A tryptophan on a helix near the target's C-terminus is the landmark of this site, lying close to a loop proline and an isoleucine in a small hydrophobic patch. The target is rhodanese domain-containing protein CG4456-like isoform X1 from Daktulosphaira vitifoliae, and the binder is a 117-residue nanobody. All structures and binding effects here come from computation, not measurement.

Target sequence: MIRVITSRFDNYIFSFGSFKFLHCYSTPTNKLKKNYYHLQSARLVFPQAMSSRVMPIMDINYSKLLSLINLKTLIIDVREKEEINSSGTLPNSINIPLKEVDTALSLTDEEFEKQYNVPKPNLIETEIIFSCAAGVRSYKAATIAKGKGFTKIYNYKGGWFEWAKLISK

Starting nanobody: QVQLQESGGGLVEAGGSLRLSCLGSGLYSSLKAVGWFRQAPGKEREFVASIYRKLDLSNYADSVKGRFTISRDNAKNTVYLQMSSLKPEDTAVYYCAGLQGVKFSVWGQGTQVTVSS

Predicted starting complex, target first:
């Protein structure tokens, strides 16, 4: 019974997050007249800067990475295969070494899925996390993806070294 | 000290299935994750799959995705590798390993898997 009350927090956060953005899309009713001029106005500050050319690559920490993993967000580990063979890789990841990222992201959807066994990320809708050992190569890979039009790009700044250190109890 | 012991290897025909087990003893709770690695003759050891001891998170090498499944039973300090649709290329010594630092540092003795064509 008490647990039902705490799940209300999930509703609270979810409603706050999803409510304004979807309804903000339809604008025929004039400027925010009755509809959610409170939350949508706050979000409208960003829309014009949301093009792939102006979207920043978002550095993320361990805590944010865990939340994205729970959401099944795709991770591209850009280390060399030999590094993976020594350490393993992050959950829900595929390995595309940095020198291959440009070619891989230029594949058609069918070619990408055939080669990597996951759907190719959509330019506008799909969030992608780039990771490597310590955040440098993955930032370079993220820059390549940005140049190709991907708009929701994260760089895991701490990389495998941080992940391995912090994933413990 | 933590120790890992593999079992379940053997000879199997191509297309067949095999389940490997990795039994942990000693300070098993010191491991963050358990993984499977394999080494074919004349090749470097390569990562196959891993699973975290406290989280429901696993990862697989691209070459085994969709064919191999890693799972765990923490009450028995055991990790399993279910291998299906086996190919001659899967022939190798399979090692269980434990993650304590940034690399897998605790290793079992290995178990031979041979896939005949």
């Amino acid at each position: 019974m008490i647990r039902v009350i705490t799940s209300r927090f999930d509703n609270y956060i979810f409603s706050f997050g999803s409510f304004k953005f979807l309804h903000c899309y339809s604008t025929p009713t004039n400027k925010l007249k009755k509809n959610y001029y409170h939350l949508q106005s706050a979000r409208l500050v960003f829309p014009q800067a949301m093009s792939s050319r102006v979207m920043p690559i978002m550095d993320i920490n361990y805590s944010k990475l865990l939340s994205l993993i729970n959401l099944k967000t795709l991770i591209i580990d850009v280390r060399e295969k030999e590094e993976i063979n020594s350490s393993g890789t992050l959950p829900n990841s595929i390995n595309i070494p940095l020198k291959e990222v440009d070619t891989a992201l230029s594949l058609t959807d069918e070619e990408f899925e055939k080669q990597y066994n996951v759907p190719k990320p959509n330019l506008i809708e799909t969030e992608i996390i780039f990771s490597c050992a310590a955040g440098v190569r993955s930032y370079k890979a993220a820059t390549i993806a940005k140049g190709k039009g991907f708009t929701k790009i994260y760089n895991y700044k701490g990389g495998w070294f941080e992940w391995a250190k912090l994933i413990s109890k | 000290q933590v120790q890992l012991q593999e079992s379940g290897g053997g000879l199997v025909e191509a297309g067949g299935s095999l389940r490997l087990s990795c039994l942990g003893s000693g300070l098993y709770s010191s491991l963050k994750a358990v993984g499977w690695f394999r080494q074919a003759p004349g090749k470097e050891r390569e990562f196959v799959a891993s699973i975290y001891r406290k989280l429901d998170l696993s990862n697989y090498a691209d070459s085994v995705k969709g064919r191999f499944t890693i799972s765990r039973d923490n009450a028995k300090n055991t990790v399993y590798l279910q291998m299906s649709s086996l190919k001659p290329e899967d022939t190798a010594v399979y090692y269980c390993a434990g993650l304590q630092g940034v690399k897998f540092s605790v290793w079992g003795q290995g178990t031979q898997v041979t896939v005949s064509s």

Numbering is sequential along each chain, with no antibody scheme applied. At the start, the binder's CDR2 loop sets Tyr52 and Leu57 against that tryptophan and proline, target Trp163 and Pro91. In CDR3, binder Val102 meets target Trp160, Phe161 and Ala164, while CDR1 and the framework add further contacts. Each mutant is built on the best design so far, and its replacements are kept only if it improves on that design.

## Mutant 1: L57F+S58T

L57F+S58T, when placed in the starting design, leaves predicted binding about where it was. Binder Phe57 touches target Ile69, Pro91 and Trp163 just as leucine does, and Thr58, like serine, only grazes target Pro91 and Asn92. Neither replacement is kept.

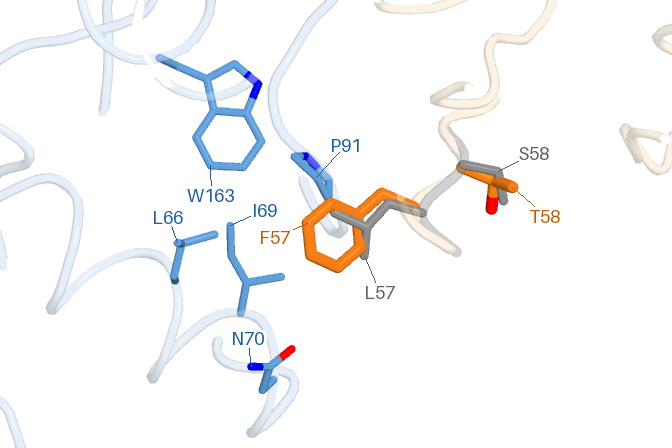
L57F+S58T near target Ile69, Pro91 and Trp163, with the old binder laid onto the new pose, old side chains gray, new ones orange and target residues blue. The close-ups each come from a single predicted structure, whose polar contacts are dashed; the text counts only contacts that most of the models share.

## Mutant 2: L57F+V102F

Once L57F+V102F is introduced, the nanobody becomes a tighter binder in the prediction. Binder Phe102 keeps the backbone hydrogen bond to target Trp160 and offers a broader surface to target Phe161 and Ala164. Since L57F brings no gain in mutant 1, this ring is the likelier cause, though it is not tested alone. Both replacements enter the best design so far.

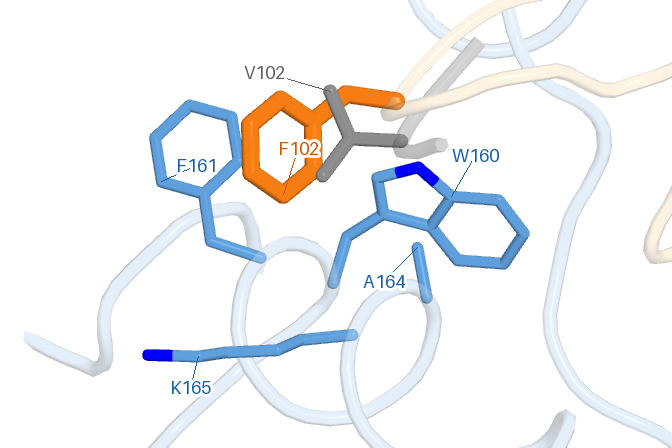
V102F beside target Trp160, Phe161 and Ala164.

## Mutant 3: L55I+K103L

Predicted affinity after L55I+K103L stands below that of the best design so far. Binder Leu55 spans target Trp163 and Ile167, whereas isoleucine, which branches nearer the backbone, reaches only the latter. Binder Leu103 settles against target Ser86, apparently without making up the loss.

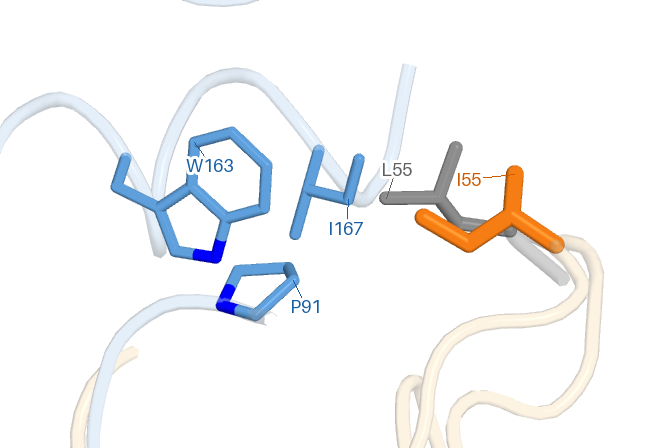
L55I beside target Pro91, Trp163 and Ile167.

## Mutant 4: L55W+F102Y

L55W+F102Y, when placed in the best design so far, shifts computed binding unfavorably. Binder Trp55 trades target Trp163 for Leu66, and binder Tyr102 loses target Ala164. The added hydroxyl may suit this nonpolar spot poorly, but either replacement could be responsible.

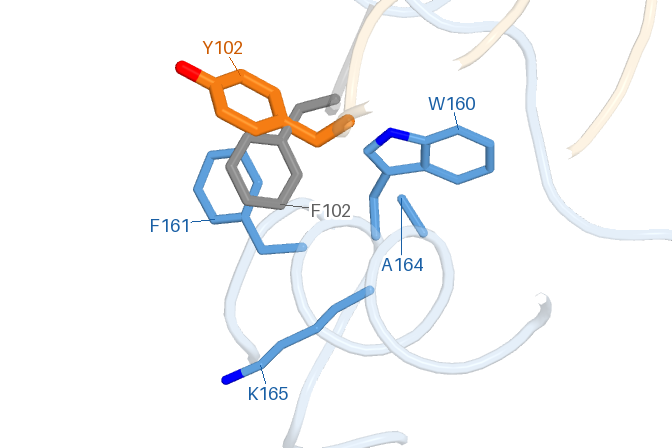
F102Y beside target Trp160, Phe161 and Ala164.

## Mutant 5: K32N+F102I

With K32N+F102I introduced, the nanobody is predicted to bind about as tightly as before. Binder Ile102 preserves the ring's contacts, suggesting that hydrophobic bulk serves here without aromaticity. In CDR1, Asn32 gives up lysine's packing against target Ala164 and Ile167 for a hydrogen bond to the Ala164 backbone and contact with target Ser168. The pair is not kept.

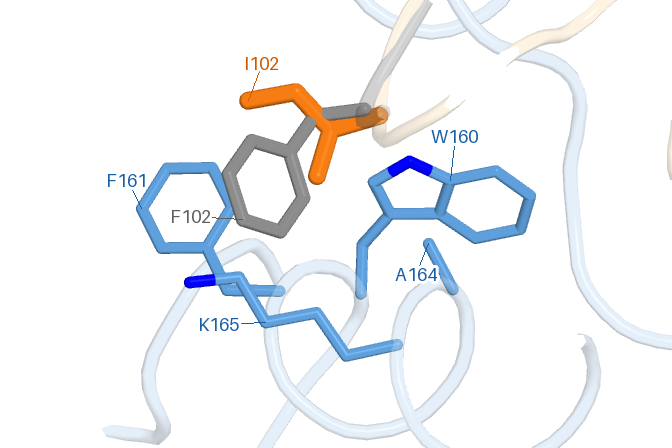
F102I beside target Trp160, Phe161 and Ala164.

## Mutant 6: K32Y+Y52L

Modelled affinity after K32Y+Y52L stands far below that of the best design so far. No reliable complex emerges, so only the old contacts offer clues. Binder Tyr52 lies against target Pro91, Trp163 and Ile167 and hydrogen-bonds to target Trp163 and the Thr89 backbone. A leucine side chain cannot make such bonds, though a ring at binder position 32 may also interfere.

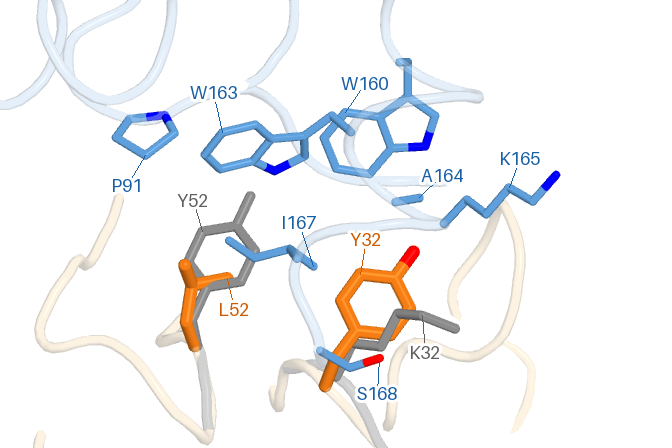
K32Y+Y52L laid onto the earlier design's pose, near target Pro91, Trp163, Ala164 and Ile167.

## Mutant 7: Y52L+L99N

Placing Y52L+L99N in the best design so far shifts predicted binding very unfavorably. Again the binder cannot be placed with confidence. Sharing Y52L with mutant 6 points to the tyrosine, but this mutant also swaps binder Leu99, which rests on target Trp160, for a polar residue.

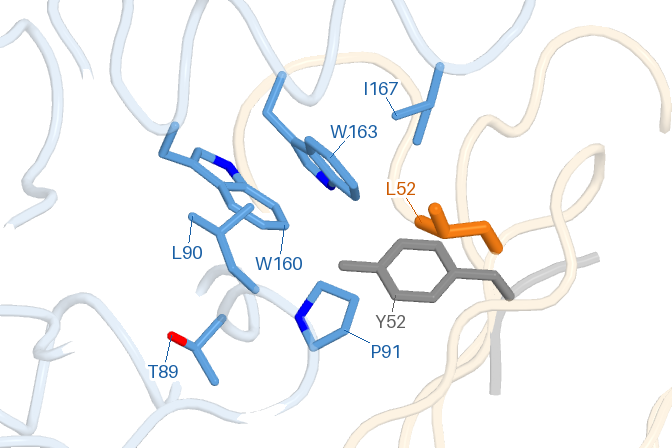
Y52L with target Thr89, Pro91, Trp163 and Ile167.

## Mutant 8: L55R+L99E

Once L55R+L99E is introduced, the nanobody is expected to be a weaker binder. Binder Arg55 loses target Trp163, and binder Glu99 leaves target Trp160 without finding a stable partner. Charged groups are probably poor substitutes for leucine at these spots, even though a salt bridge appears between binder Glu46 and target Lys81.

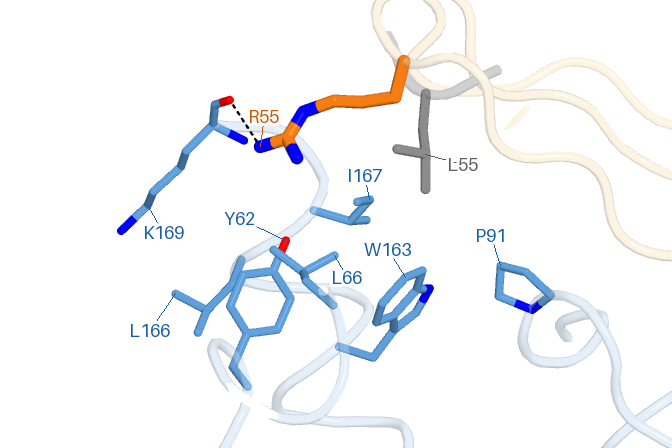
L55R beside target Leu66, Trp163 and Ile167.

## Mutant 9: L99P+F104Y

Computed affinity after L99P+F104Y falls far below that of the best design so far, with no trustworthy pose. Before the change, binder Phe104 touches target Ser87 and shares a backbone hydrogen bond with target Ser86. Proline restricts the backbone and may distort CDR3, although the new hydroxyl could contribute.

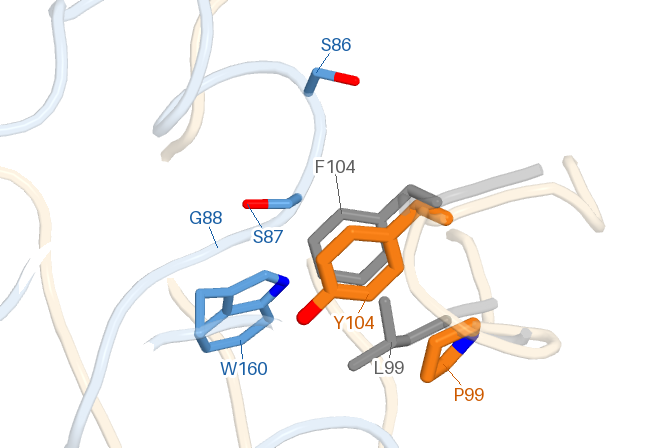
L99P+F104Y with target Ser86, Ser87 and Trp160.

## Mutant 10: F57Y+L99F

F57Y+L99F, when placed in the best design so far, shifts modelled binding sharply for the worse. Binder Tyr57 gains a hydrogen bond to target Asn70, and binder Phe99 reaches target Ala164 as well as Trp160. However, binder Phe102 loses target Phe161. One reading is that the larger residue at 99 crowds its CDR3 neighbor, so new contacts come at the cost of a better one.

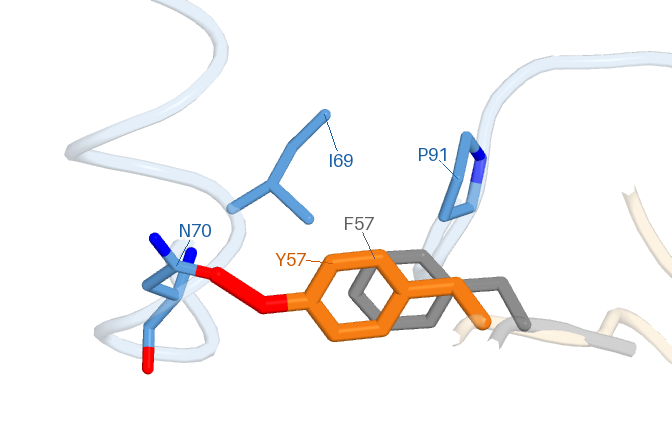
F57Y beside target Ile69, Asn70 and Pro91.

## Mutant 11: L99M+K103Q

With L99M+K103Q introduced, the nanobody becomes a weaker binder in the prediction. Binder Met99 still meets target Trp160, and binder Gln103 sits more closely on target Ser86 and Ser87 than lysine does. The contacts do not explain the decline.

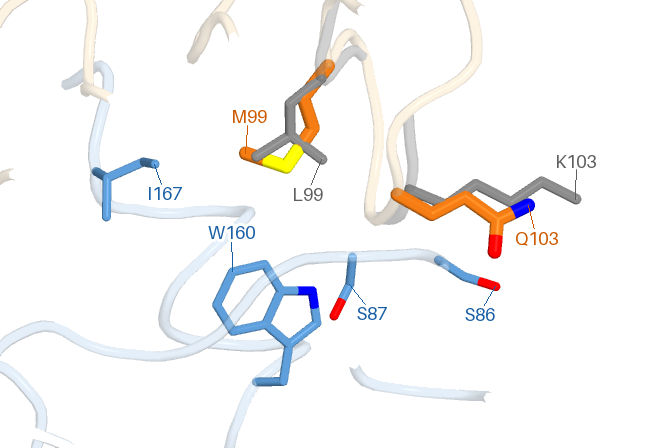
L99M+K103Q beside target Ser86, Ser87 and Trp160.

## Mutant 12: N59S+Q100K

Predicted affinity after N59S+Q100K stands far above that of the best design so far. Binder Asn59 hydrogen-bonds to the backbone of target Thr89, while the shorter serine bonds to that of both Thr89 and Leu90. The pose shifts, loosening some contacts but bringing binder Phe57 onto target Leu66 and Trp163.

Serine plausibly lets the binder seat closer to the loop. Binder position 100 makes no lasting contact before or after, though an indirect effect remains possible. Both replacements are carried forward.

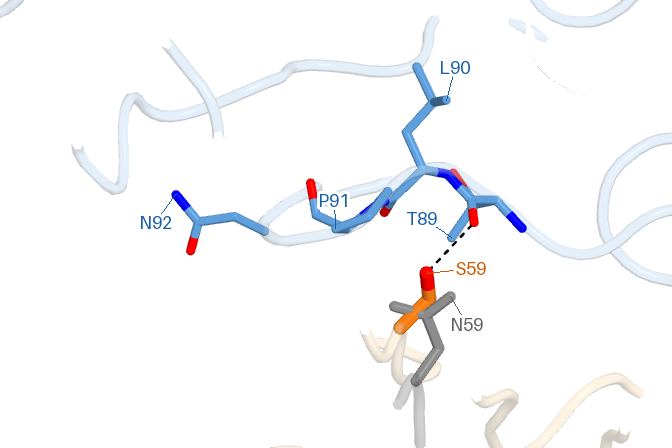
N59S beside target Thr89, Leu90, Pro91 and Asn92.

## Mutant 13: L55G+S58T

L55G+S58T, when placed in the best design so far, shifts computed binding favorably. Binder Gly55 gives up target Ile167, but the pose adjusts: binder Thr58 forms a backbone-to-backbone hydrogen bond with target Asn92, and binder Tyr52 bonds to the target Thr89 backbone. S58T brings no gain in mutant 1, so glycine's flexibility or the intervening changes may enable this fit. Both replacements are kept.

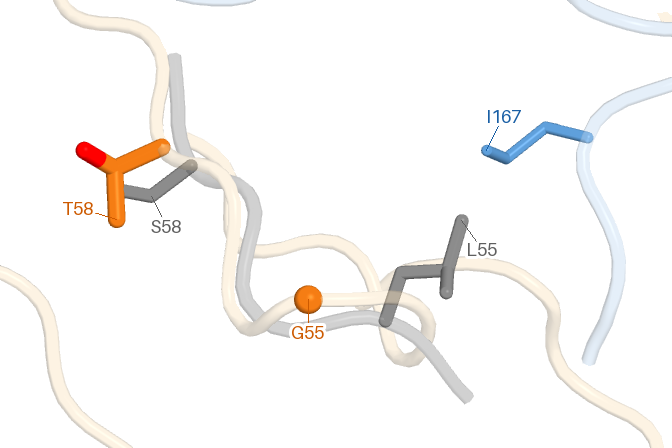
L55G+S58T with target Ile167.

## Mutant 14: R53K+G101N

Once R53K+G101N is introduced, the nanobody is predicted to bind more weakly. Binder Lys53 retains target Lys169, while binder Asn101 loses glycine's faint contact with target Ala164. Farther away, binder Lys65 leaves target Ile94 and Val118, but the local contacts offer no clear cause.

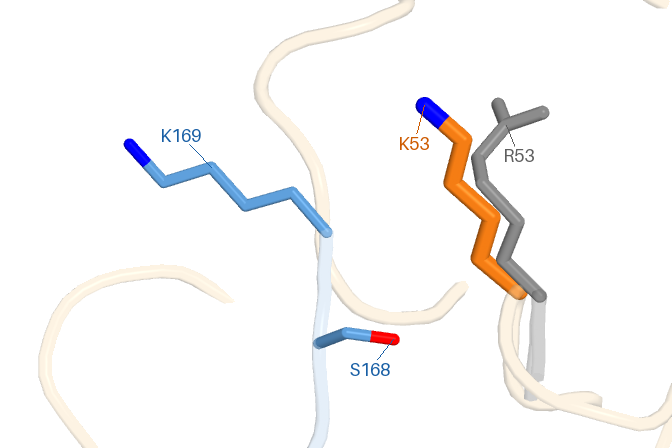
R53K beside target Ser168 and Lys169.

## Mutant 15: K54F+F57V

Expected affinity after K54F+F57V stands far below that of the best design so far. Binder Phe57 covers target Leu66, Ile69, Asn70, Pro91 and Trp163, of which valine reaches only the proline. Binder Phe54 exchanges lysine's contacts with target Leu66 and Ile167 for Lys169, and the pose moves. Together, the replacements probably leave much of the hydrophobic patch uncovered.

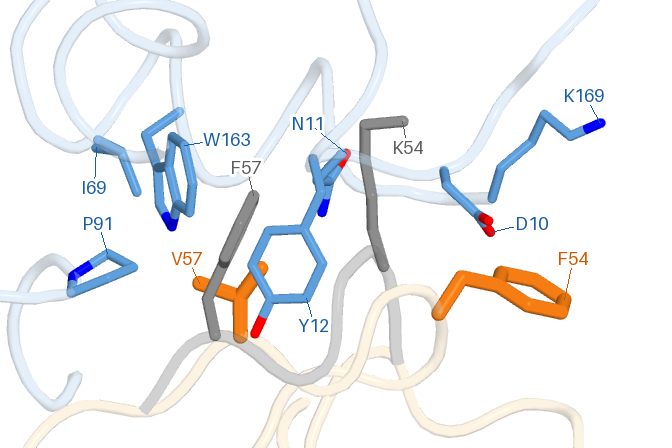
K54F+F57V with target Ile69, Pro91, Trp163 and Lys169.

## Mutant 16: S59N+F102V

Placing S59N+F102V in the best design so far shifts predicted binding very unfavorably. Both replacements restore starting residues. In an altered pose, binder Asn59 bonds to the target backbone at Asn92 instead of Thr89 and Leu90, while binder Val102 keeps its partners with a smaller side chain. This agrees with mutants 2 and 12 without separating the two effects.

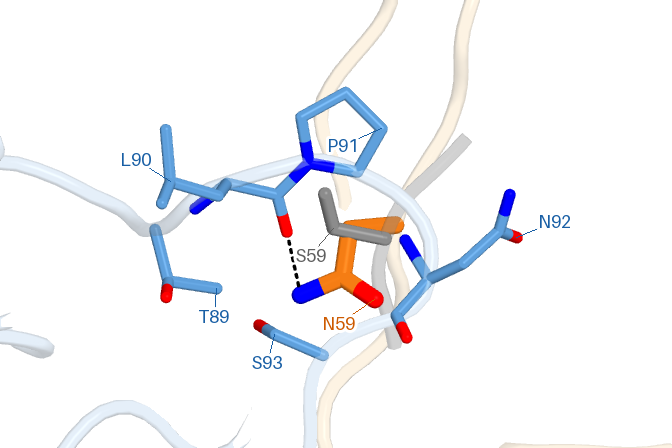
S59N beside target Thr89, Leu90 and Asn92.

## Mutant 17: S30Y+S59Y

Once S30Y+S59Y is introduced, the nanobody is modelled as a far weaker binder, with no dependable pose. Binder Ser30 only brushes target Lys169, whereas binder Ser59 sits against the target backbone. Lack of room for tyrosine at 59 is therefore the likelier explanation.

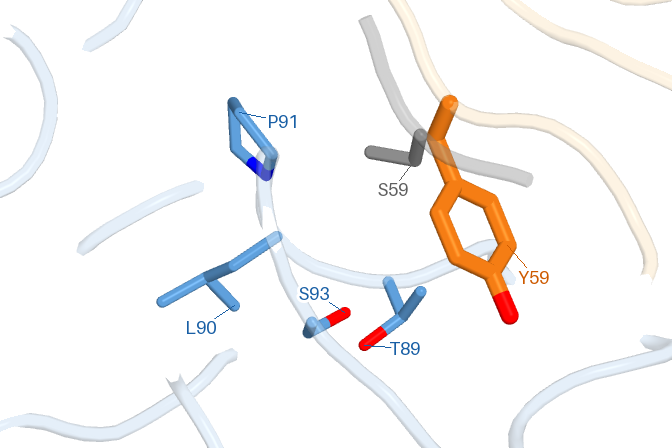
S59Y with target Thr89, Leu90, Pro91 and Ser93.

## Mutant 18: K32F+L99Y

Computed affinity after K32F+L99Y lies far below that of the best design so far. Binder Lys32 hydrogen-bonds to the backbone of target Ala164 and Lys165 at the helix end, which a phenyl ring cannot do; the ring touches target Ser168 instead. Binder Tyr99 bonds to the target Ala164 backbone but leaves target Trp160, and the pose shifts. Either loss could matter.

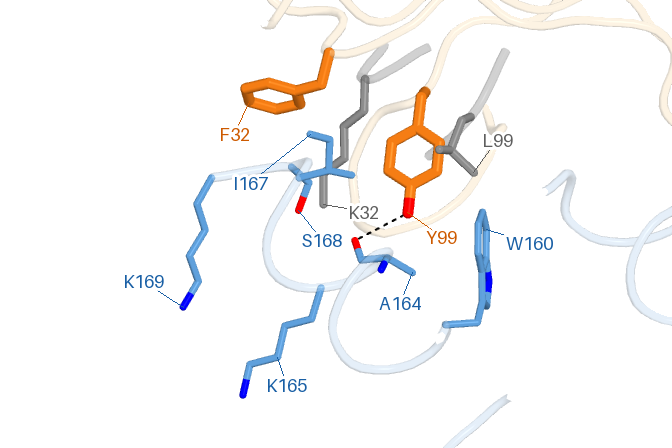
K32F+L99Y with target Trp160, Ala164, Lys165 and Ser168.

## What the target wants

The best design overall is mutant 13, which carries L55G+L57F+S58T+N59S+Q100K+V102F and is predicted to bind far better than the start.

Final sequence: QVQLQESGGGLVEAGGSLRLSCLGSGLYSSLKAVGWFRQAPGKEREFVASIYRKGDFTSYADSVKGRFTISRDNAKNTVYLQMSSLKPEDTAVYYCAGLKGFKFSVWGQGTQVTVSS

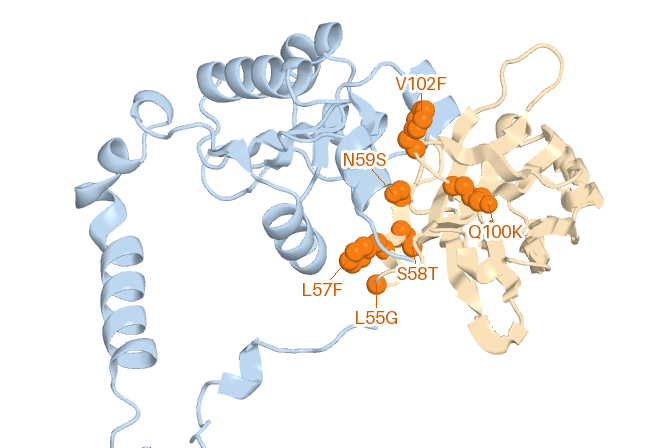
The whole final complex, with the target pale blue, the binder pale orange and side chains that differ from the start as orange spheres.

Because replacements come in pairs, preferences at single positions are inferences. The predictions favor aromatic cover for the patch around target Pro91 and Trp163, with binder Tyr52 supplying packing and hydrogen bonds and binder Phe57 a broad nonpolar face. Along the target loop from Thr89 to Asn92, they favor a small hydrogen-bonding serine at binder position 59 and backbone pairing through binder Thr58, accompanied by Gly55.

On the helix bearing target Trp160, the predictions favor leucine at binder position 99 and a sizeable hydrophobic residue at 102, phenylalanine or perhaps isoleucine. At the helix end they favor a hydrogen-bond donor at binder position 32, lysine or perhaps asparagine.

On the binder, they argue against smaller aliphatic residues in place of Tyr52, valine at 57, larger residues at 59 and rings at 32. They also favor leaving Leu99 alone, since every mutant that replaces it fares worse, even those that gain contacts.